The target was a winged helix-turn-helix transcriptional regulator from Pirellulales.

Target sequence: MSEEAAGKETDLGRWEERARLLRTIAQPIRLMILESLCEGPQCVADINALIAIPQPHLSQHIAALREAKLIACHVNGSLRCYYILKPTLVRRLIRLLSAEHAERERDRAAVIREARRRRESRGPKPGSANRTGG

Starting minibinder sequence: SLPPLTRAEARVGIARDARRAVRLGRRIAERTGSPEDRRLYRRLREYYEALVSGKGRPSLVQMYSAIARAWRRAGASEEALERLAHYMRVVIFQ

Structure prediction before any mutation:
Amino acid sequence: MSEEAAGKETDLGRWEERARLLRTIAQPIRLMILESLCEGPQCVADINALIAIPQPHLSQHIAALREAKLIACHVNGSLRCYYILKPTLVRRLIRLLSAEHAERERDRAAVIREARRRRESRGPKPGSANRTGG
Amino acid sequence: SLPPLTRAEARVGIARDARRAVRLGRRIAERTGSPEDRRLYRRLREYYEALVSGKGRPSLVQMYSAIARAWRRAGASEEALERLAHYMRVVIFQ
């Protein structure tokens, strides 16, 4: 009845797949290739014109992205062009990595005041007594 | 063949080449009237406007492809395309 729920649909199995994806893209050249493809397909000649690394190294990066099912190739005559297989995922990831994140780090005193408010809202307790080891 | 001296000089060169590509793309679109050429002209305009306004972060590879398409249609030399690629590589790698 629920045999299809077994196997790789465990929480650990899903996180292993996500970790594998992250390991694959943790390379500057691979992130640049993915970024360049976010706006549409690109032929390898134009990628190579700007990402000017030795061709075997570029081919290795492309192969790794293909093996991870992040990009695919189509051939149009003599042109070899690539496109993103998961464009929503990749666009969001590149956008997240590229953005300035305006994080307002809480100061320590503000965090402690909030924690005190939460303890007091659970019930009345006169004073706070710490039992210290020292 | 001569590298730009700075990233700022490379950006000036990219903007000049993008502006020239807008002018060529407009002439091509006016001459042919095709939907493809009108889309190319629109993309070239958008890239140039992003460069001069500082708004947005267009892909340099996509911009190179659009400029190259317009320049090849107009008979531009491969030397001009290599110069553009050189400027863009300075921005990417230096």
């Amino acid at each position: 009845m629920s045999e299809e729920a077994a196997g790789k649909e465990t929480d650990l199995g899903r996180w292993e797949e996500r970790a594998r994806l992250l390991r694959t893209i943790a390379q500057p050249i691979r992130l640049m290739i993915l970024e360049s493809l976010c706006e549409g397909p690109q032929c390898v000649a134009d990628i190579n014109a700007l990402i000017a690394i030795p061709q075997p190294h570029l081919s290795q990066h492309i192969a790794a992205l293909r093996e991870a099912k992040l990009i695919a190739c189509h051939v149009n005559g003599s042109l070899r062009c690539y496109y993103i297989l998961k464009p929503t995922l990749v666009r969001r990831l590149i956008r997240l990595l590229s953005a300035e994140h305006a994080e307002r780090e809480r100061d320590r005193a503000a965090v402690i005041r909030e924690a005190r408010r939460r303890r007091e809202s659970r019930g009345p307790k006169p004073g706070s007594a710490n039992r210290t080891g020292g | 063949s001569l590298p730009p001296l700075t990233r700022a000089e490379a950006r000036v060169g990219i903007a000049r080449d993008a502006r020239r590509a807008v002018r060529l793309g407009r002439r091509i679109a006016e001459r042919t009237g095709s939907p493809e050429d009108r889309r190319l002209y629109r993309r070239l305009r958008e890239y140039y406007e992003a460069l001069v306004s500082g708004k947005g972060r267009p892909s340099l590879v996509q911009m190179y492809s659009a400029i190259a398409r317009a320049w090849r249609r107009a008979g531009a030399s491969e030397e001009a395309l290599e110069r553009l690629a050189h400027y863009m590589r300075v921005v990417i790698f230096q």

All the structures and outcomes here were predicted by computation, and none was measured in an experiment.

The first mutant, Glu36Asp/Ala68Asn/Trp71Phe, was predicted to strengthen binding greatly. On the binder's third helix, Ala68 had made no steady contact, whereas Asn68 lay against the target's Asp46 and hydrogen-bonded to it, as an amide can with a carboxylate. Binder positions 36 and 71 had no lasting contact before or after.

The pose also shifted. The binder's Arg43 gained a salt bridge to the target's Glu39, and its Ser59 and Val61 reached the target's Glu35. In exchange, Val61 left the target's Gln42 and Ile47, and the binder's Gln62 lost its bond to the backbone of the target's Ser36. Asn68 was the most visible contributor, though it was never tested alone. This mutant became the current lead.

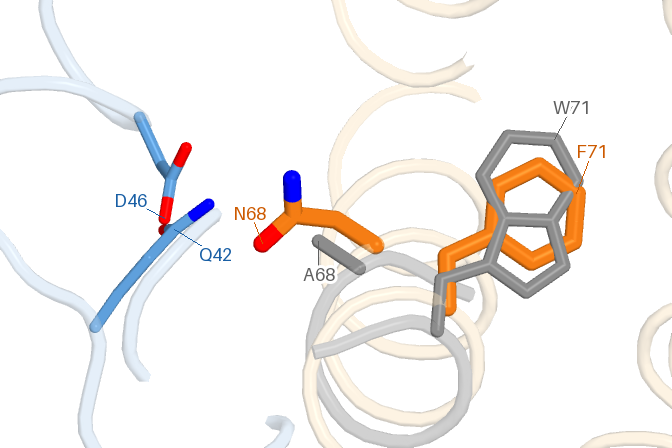
Ala68Asn and Trp71Phe near the target's Gln42 and Asp46, with the old binder laid onto the new pose, old side chains in gray, new ones in orange and target residues in blue. These views use one predicted model apiece and draw its polar contacts as dashes; the description keeps to bonds found in a majority of the models.

With Arg43Ile/Arg57Leu/Met88Asn, predicted binding was much weaker than for the current lead. No reliable pose emerged, so only the old contacts offered clues. Isoleucine on the second helix could not reproduce Arg43's salt bridge to the target's Glu39. In the loop, Arg57 had only grazed the target's Glu100, while Met88 on the fourth helix had rested against the target's Leu50, an oily partner ill suited to asparagine.

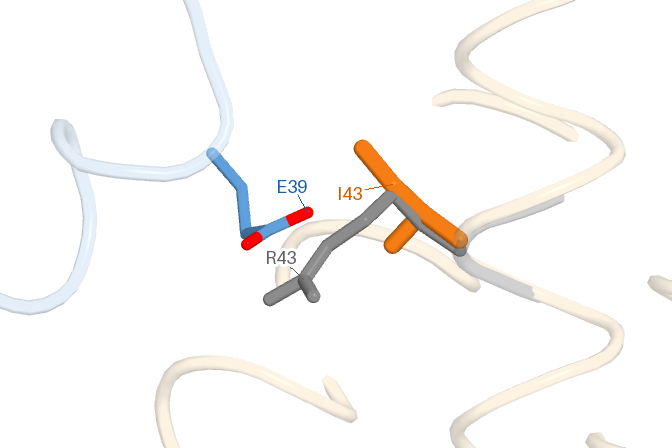
Arg43Ile overlaid on the current lead's pose, beside the target's Glu39.

Tyr47Ile/Ser59Lys/Phe93Val was predicted to be very harmful, and the model could not place it with confidence. The binder's Tyr47 and Ser59 had hydrogen-bonded to the target's Glu39 and Glu35, respectively, and both hydroxyls were now gone. Valine also offered less reach than Phe93, which had leaned on the target's Met32 from the fourth helix.

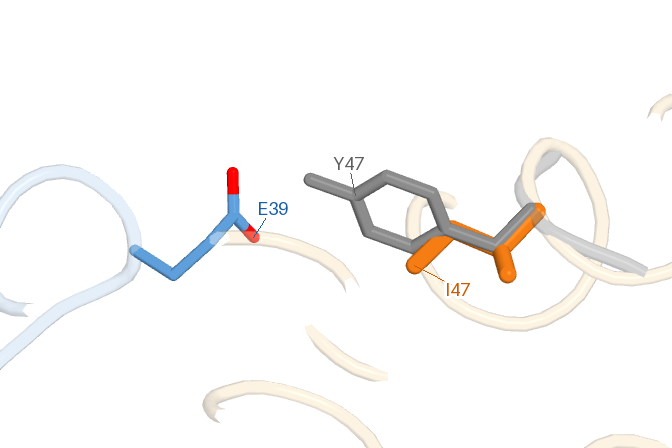
Tyr47Ile superimposed on the current lead's pose, near the target's Glu39.

Tyr64Gln/Ala66Thr/Arg89Gly was predicted to diminish binding sharply, leaving the pose uncertain. The binder's Tyr64, on the third helix, and Arg89, on the fourth, had each done two jobs. Both lay against the target's Leu50, and both bonded to the target's backbone, at Asp46 and Ala49 respectively. Glutamine lacked the ring and glycine had no side chain, which may have mattered more than replacing Ala66, only marginally in touch with the target's Glu39.

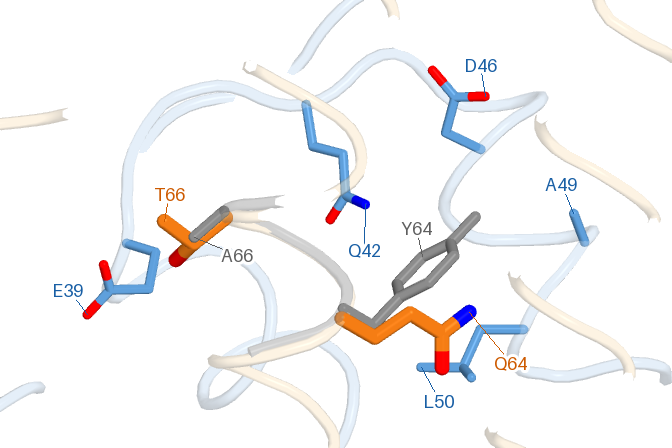
Tyr64Gln and Ala66Thr overlaid on the current lead's pose, with the target's Glu39, Asp46 and Leu50.

For Arg39Tyr/Arg43Tyr/Ser59Tyr, the prediction was far weaker binding, with no dependable pose. The binder's Arg39 had no steady partner to lose. However, a neutral ring could not keep Arg43's salt bridge with the target's Glu39, and tyrosine probably held its hydroxyl too far out to copy Ser59's bond to the target's Glu35.

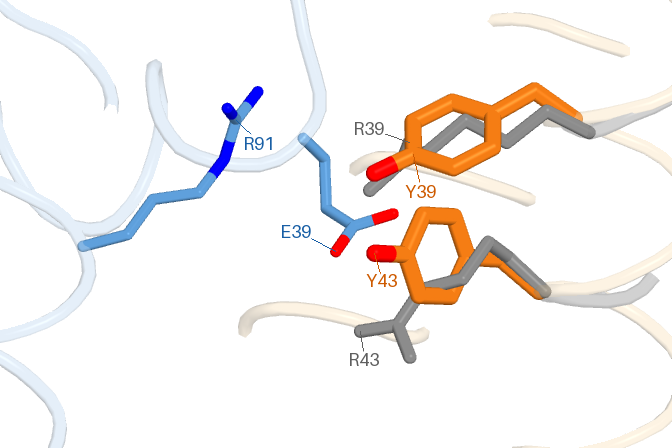
Arg39Tyr and Arg43Tyr laid onto the current lead's pose, near the target's Glu39 and Arg91.

Ala18Val/Gln62Gly/Ser65Ala was predicted to boost binding. Position 18, on the binder's first helix, had no steady target contact either way. On the third helix, Gln62 had lain against the target's Glu35, Cys38 and Glu39, whereas glycine only brushed the glutamates. Ser65 had hydrogen-bonded to the target's Ser36 and Gln42, while alanine simply nestled against Ser36 and Glu39.

The binder's Arg69 also lost a bond to the backbone of the target's Glu39, and its Val61 gained contact with the target's Met32. So the prediction improved even as hydrogen bonds disappeared. Smaller side chains may have let the helix sit more snugly, although no replacement was isolated. All three were carried forward in the new current lead.

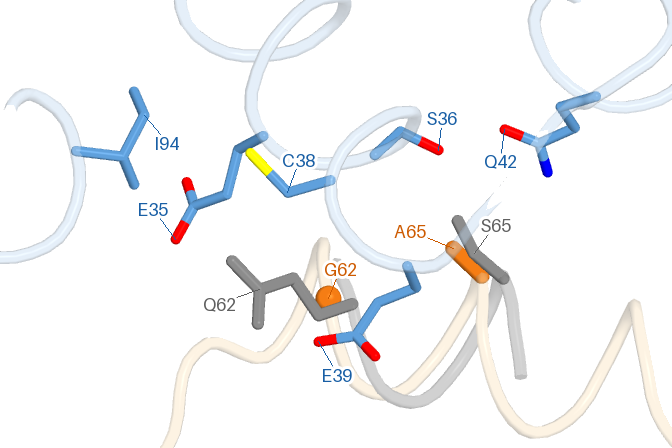
Ser65Ala and Gln62Gly facing the target's Glu35, Ser36, Cys38, Glu39 and Gln42.

Against that design, Arg69Met/Arg89Asn/Phe93Val was predicted to weaken binding severely, and it found no convincing pose. Methionine could not supply Arg69's hydrogen bond to the backbone of the target's Pro41. On the fourth helix, asparagine and valine were perhaps too short to maintain the contacts with the target's Ala49, Leu50 and Met32.

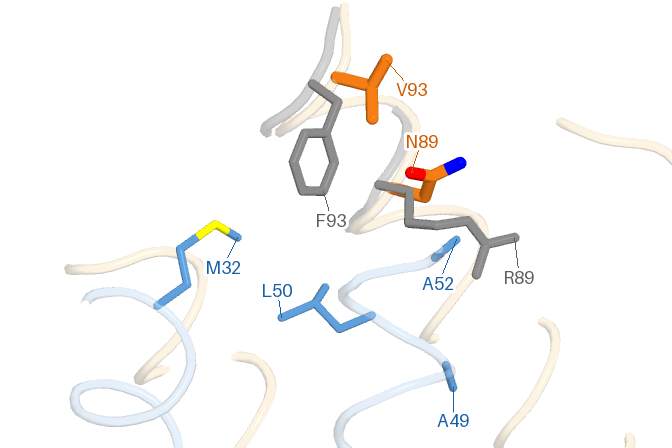
Arg89Asn and Phe93Val overlaid on the current lead's pose, near the target's Met32, Ala49 and Leu50.

Predicted binding was much weaker for Ser59Asp/Val61Ser/Phe93Val, whose placement was unresolved. Aspartate put a negative charge where serine had bonded to the target's Glu35, inviting repulsion. The binder's Val61 had fitted among the target's Met32, Glu35, Ser36 and Leu50. Making it polar while shrinking Phe93 plausibly stripped away hydrophobic cover around that methionine.

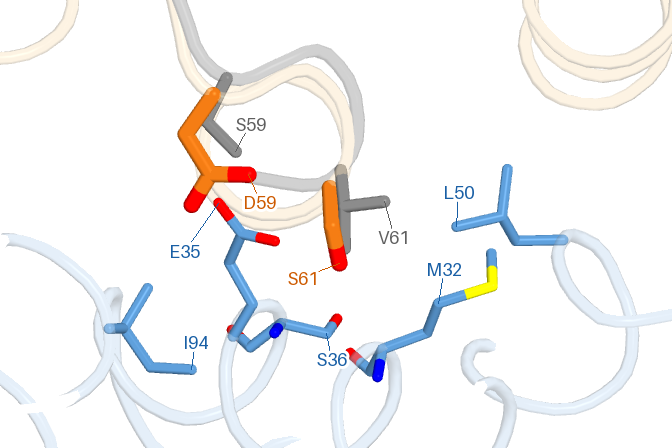
Val61Ser and Ser59Asp laid onto the current lead's pose, with the target's Met32, Glu35, Ser36 and Leu50.

The mutant Arg43Gln/Tyr64Arg/Ala85Ile was predicted to be strongly harmful and gave no trustworthy pose. Glutamine lacked the charge to pair with the target's Glu39. Arginine at 64 might have seemed a match for the target's Asp46, but tyrosine had bonded to that residue's backbone while covering Leu50. Isoleucine added bulk where the binder's Ala85, on the fourth helix, already met the target's Ala49.

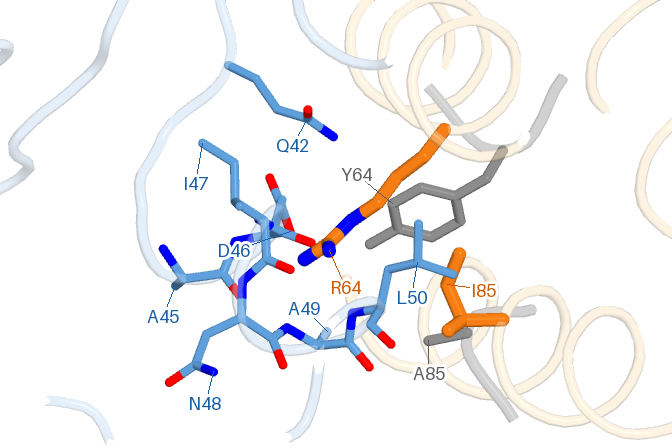
Tyr64Arg and Ala85Ile superimposed on the current lead's pose, near the target's Asp46, Ala49 and Leu50.

Arg39Tyr/Ala66Pro/Arg89His was predicted to diminish binding greatly, with no settled pose. The binder's Arg39 now sat near the target's Arg91, so removing its charge could have eased repulsion. But proline risked distorting the third helix, and histidine probably lacked arginine's reach to the backbone of the target's Ala49.

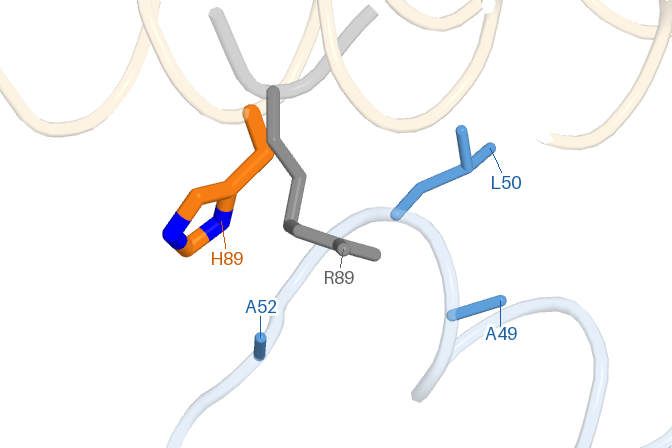
Arg89His near the target's Ala49, Leu50 and Ala52.

Tyr47Ser/Ala65Met/Arg89Lys came with far weaker predicted binding and an uncertain pose. Serine kept a hydroxyl, but lost the ring that had carried it to the target's Glu39. Methionine may have crowded the target's Ser36 and Glu39, where alanine had fitted. Lysine preserved the charge at binder position 89, though not the flat guanidinium group available for bonding to the target's Ala49 backbone.

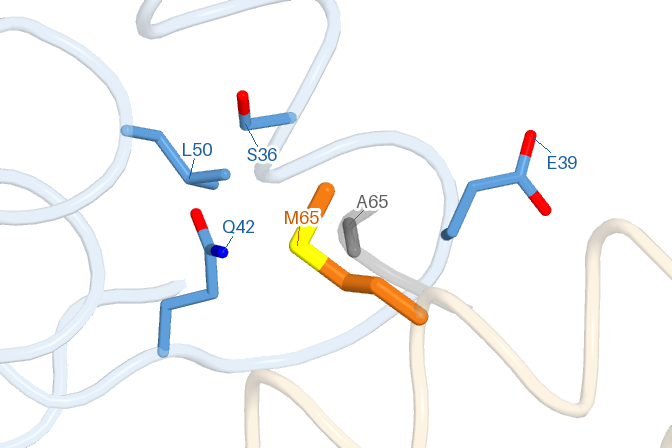
Ala65Met among the target's Ser36, Glu39, Gln42 and Leu50.

Ala66Leu/Arg69Glu/Met88Lys was predicted to weaken binding substantially, and could not be positioned reliably. The binder's Ala66 and Met88 had only skimmed the target's Glu39 and Leu50, respectively. The clearer suspect was glutamate at 69, which could not donate a hydrogen bond to the backbone of the target's Pro41 and brought negative charge toward an acidic surface.

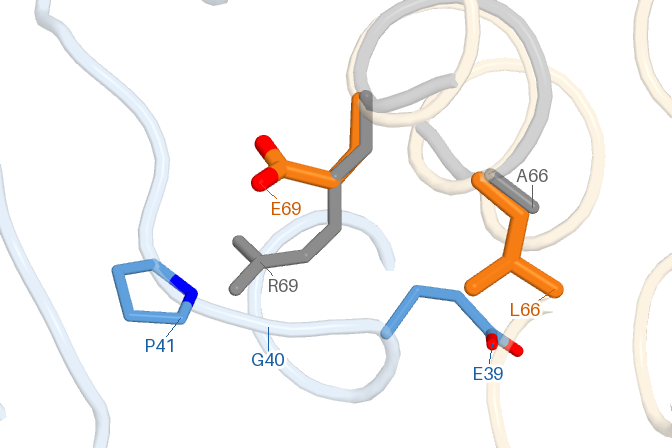
Arg69Glu and Ala66Leu overlaid on the current lead's pose, beside the target's Glu39, Gly40 and Pro41.

Arg39Gln/Asn68Glu/Arg69Pro was predicted to do considerable harm, and no firm pose was obtained. Glutamine removed the like charge near the target's Arg91, but any benefit was hidden. Glutamate at binder position 68 would face the target's Asp46, acid against acid, while proline would both remove the bond to the target's Pro41 and strain the helix.

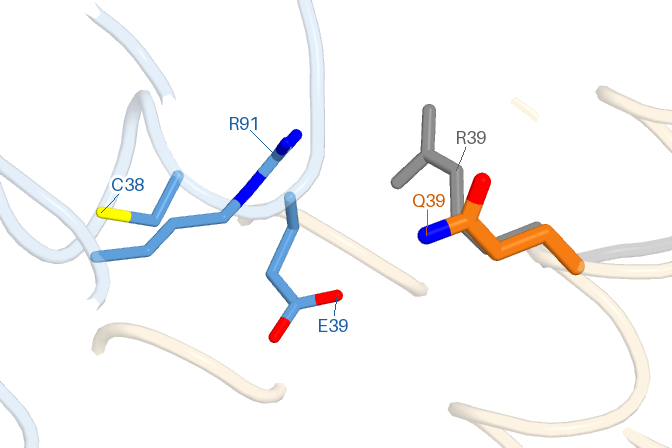
Arg39Gln laid onto the current lead's pose, near the target's Cys38, Glu39 and Arg91.

With Arg39Lys/Tyr64Arg/Arg89Gln, predicted binding was far weaker and the pose remained in doubt. Lysine retained the positive charge near the target's Arg91. The other replacements altered the binder residues that combined backbone hydrogen bonds with cover for the target's Leu50, and flexible polar substitutes presumably could not do both jobs.

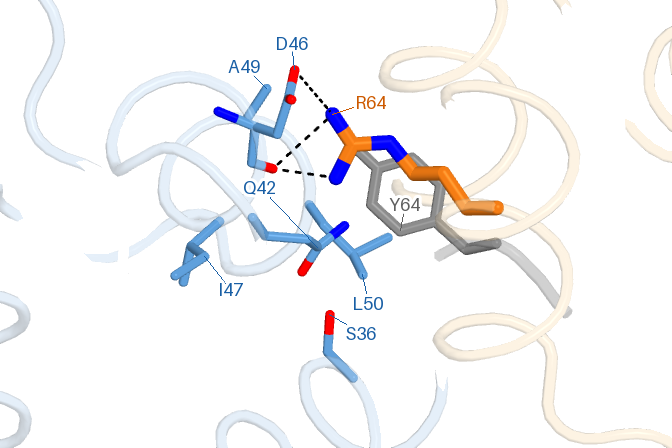
Tyr64Arg near the target's Asp46, Ala49 and Leu50.

Tyr47Lys/Ala65Ile/Arg69Met was predicted to diminish binding markedly, although it did yield a pose. Lys47 traded tyrosine's hydrogen bond and packing for a salt bridge with the target's Glu39, and Ile65 added the target's Gln42 to alanine's contacts. Met69, however, lost the bond to the target's Pro41, and the binder's Tyr64 and Asn68 no longer pressed against the target's Asp46. Extra bulk at 65 may have nudged the helix out of its seat.

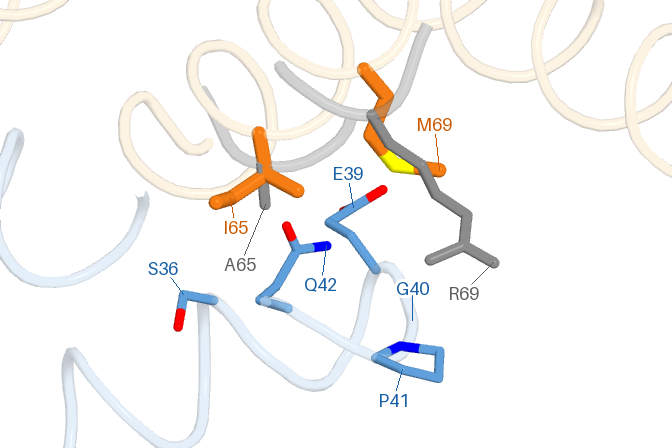
Ala65Ile and Arg69Met with the target's Ser36, Glu39, Pro41 and Gln42.

Gly62Ser/Arg69His/Ala85Leu was predicted to be very harmful. Ser62 gained a hydrogen bond to the target's Glu35, and Leu85 reached the target's Leu50 as well as Ala49. Yet His69 only brushed the target's Glu39 and Pro41. Elsewhere, the binder's Tyr47 stopped packing against the target's Glu39, its Val61 left the target's Met32, and its Tyr64 lost the backbone bond to the target's Asp46. The local gains apparently came at the expense of the wider fit.

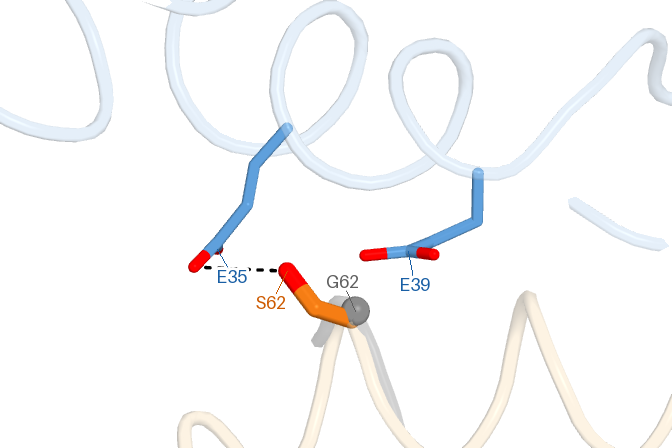
Gly62Ser beside the target's Glu35 and Glu39.

For Ser59Tyr/Val61Thr/Gly62Asn, predicted binding was much weaker, without a credible pose. Threonine kept valine's shape but brought a hydroxyl toward the target's Met32 and Leu50. Tyrosine and asparagine enlarged small binder residues facing the target's Glu35, and may have obstructed a close approach.

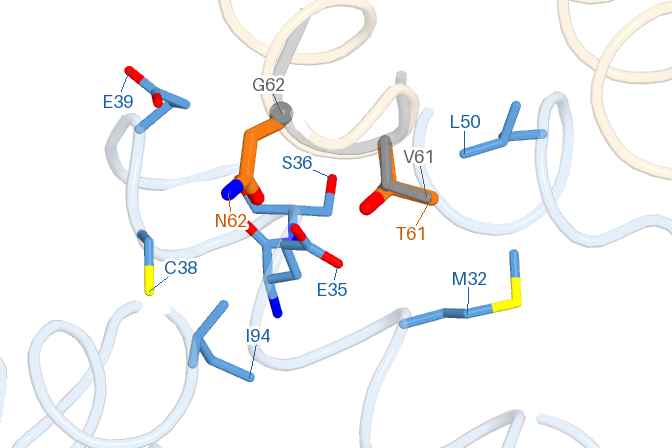
Val61Thr and Gly62Asn overlaid on the current lead's pose, near the target's Met32, Glu35, Glu39 and Leu50.

Tyr47Lys/Tyr64Trp/Ala65Leu was predicted to weaken binding greatly, and its pose was unreliable. Lysine again displaced the ring lying against the target's Glu39. Tryptophan stayed aromatic but lacked tyrosine's hydroxyl for bonding to the target's Asp46 backbone, and leucine probably overfilled the space beside the target's Ser36.

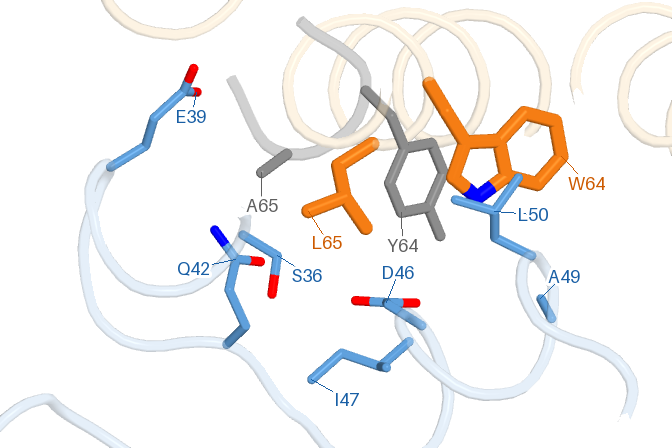
Tyr64Trp and Ala65Leu near the target's Ser36, Glu39, Asp46 and Leu50.

The best design overall therefore combined Glu36Asp/Ala68Asn/Trp71Phe with Ala18Val/Gln62Gly/Ser65Ala. Its predicted binding was far stronger than that of the starting design, and its interface was modelled with confidence.

Final minibinder sequence: SLPPLTRAEARVGIARDVRRAVRLGRRIAERTGSPDDRRLYRRLREYYEALVSGKGRPSLVGMYAAINRAFRRAGASEEALERLAHYMRVVIFQ

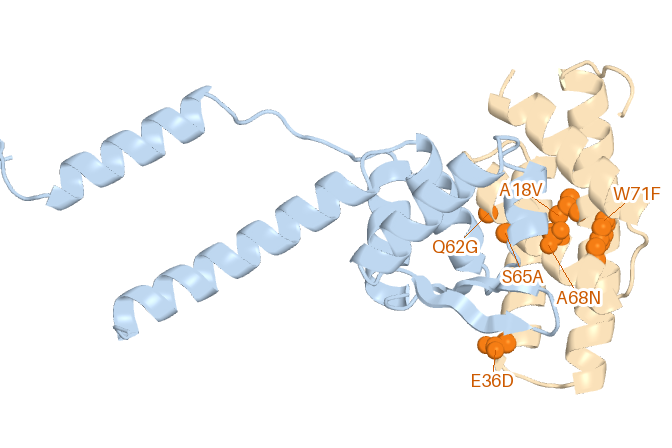
The final complex, with the target in pale blue, the binder in pale orange and side chains that differ from the start as orange spheres.

So what did this target want? Because replacements always came in groups, the lessons for single positions remained inferences. The predictions favored hydrogen-bond donors and positive charges facing the target's acids: the binder's Ser59 at Glu35, Arg43 and Tyr47 at Glu39, and Asn68 and Arg72 at Asp46. They favored hydrophobic cover for the target's Met32 and Leu50 from the binder's Val61, Tyr64 and Phe93. They also favored side chains able to reach the target's backbone, with the binder's Tyr64 bonding at Asp46, Arg69 at Pro41 and Arg89 at Ala49.

Between these anchors, the predictions favored small binder residues, namely glycine at 62 and alanine at 65, 66 and 85. They disfavored mutants that added bulk there, set acids against the target's acids, made position 61 polar or put proline in the third helix. A new contact was no guarantee of stronger predicted binding when the surrounding fit was lost.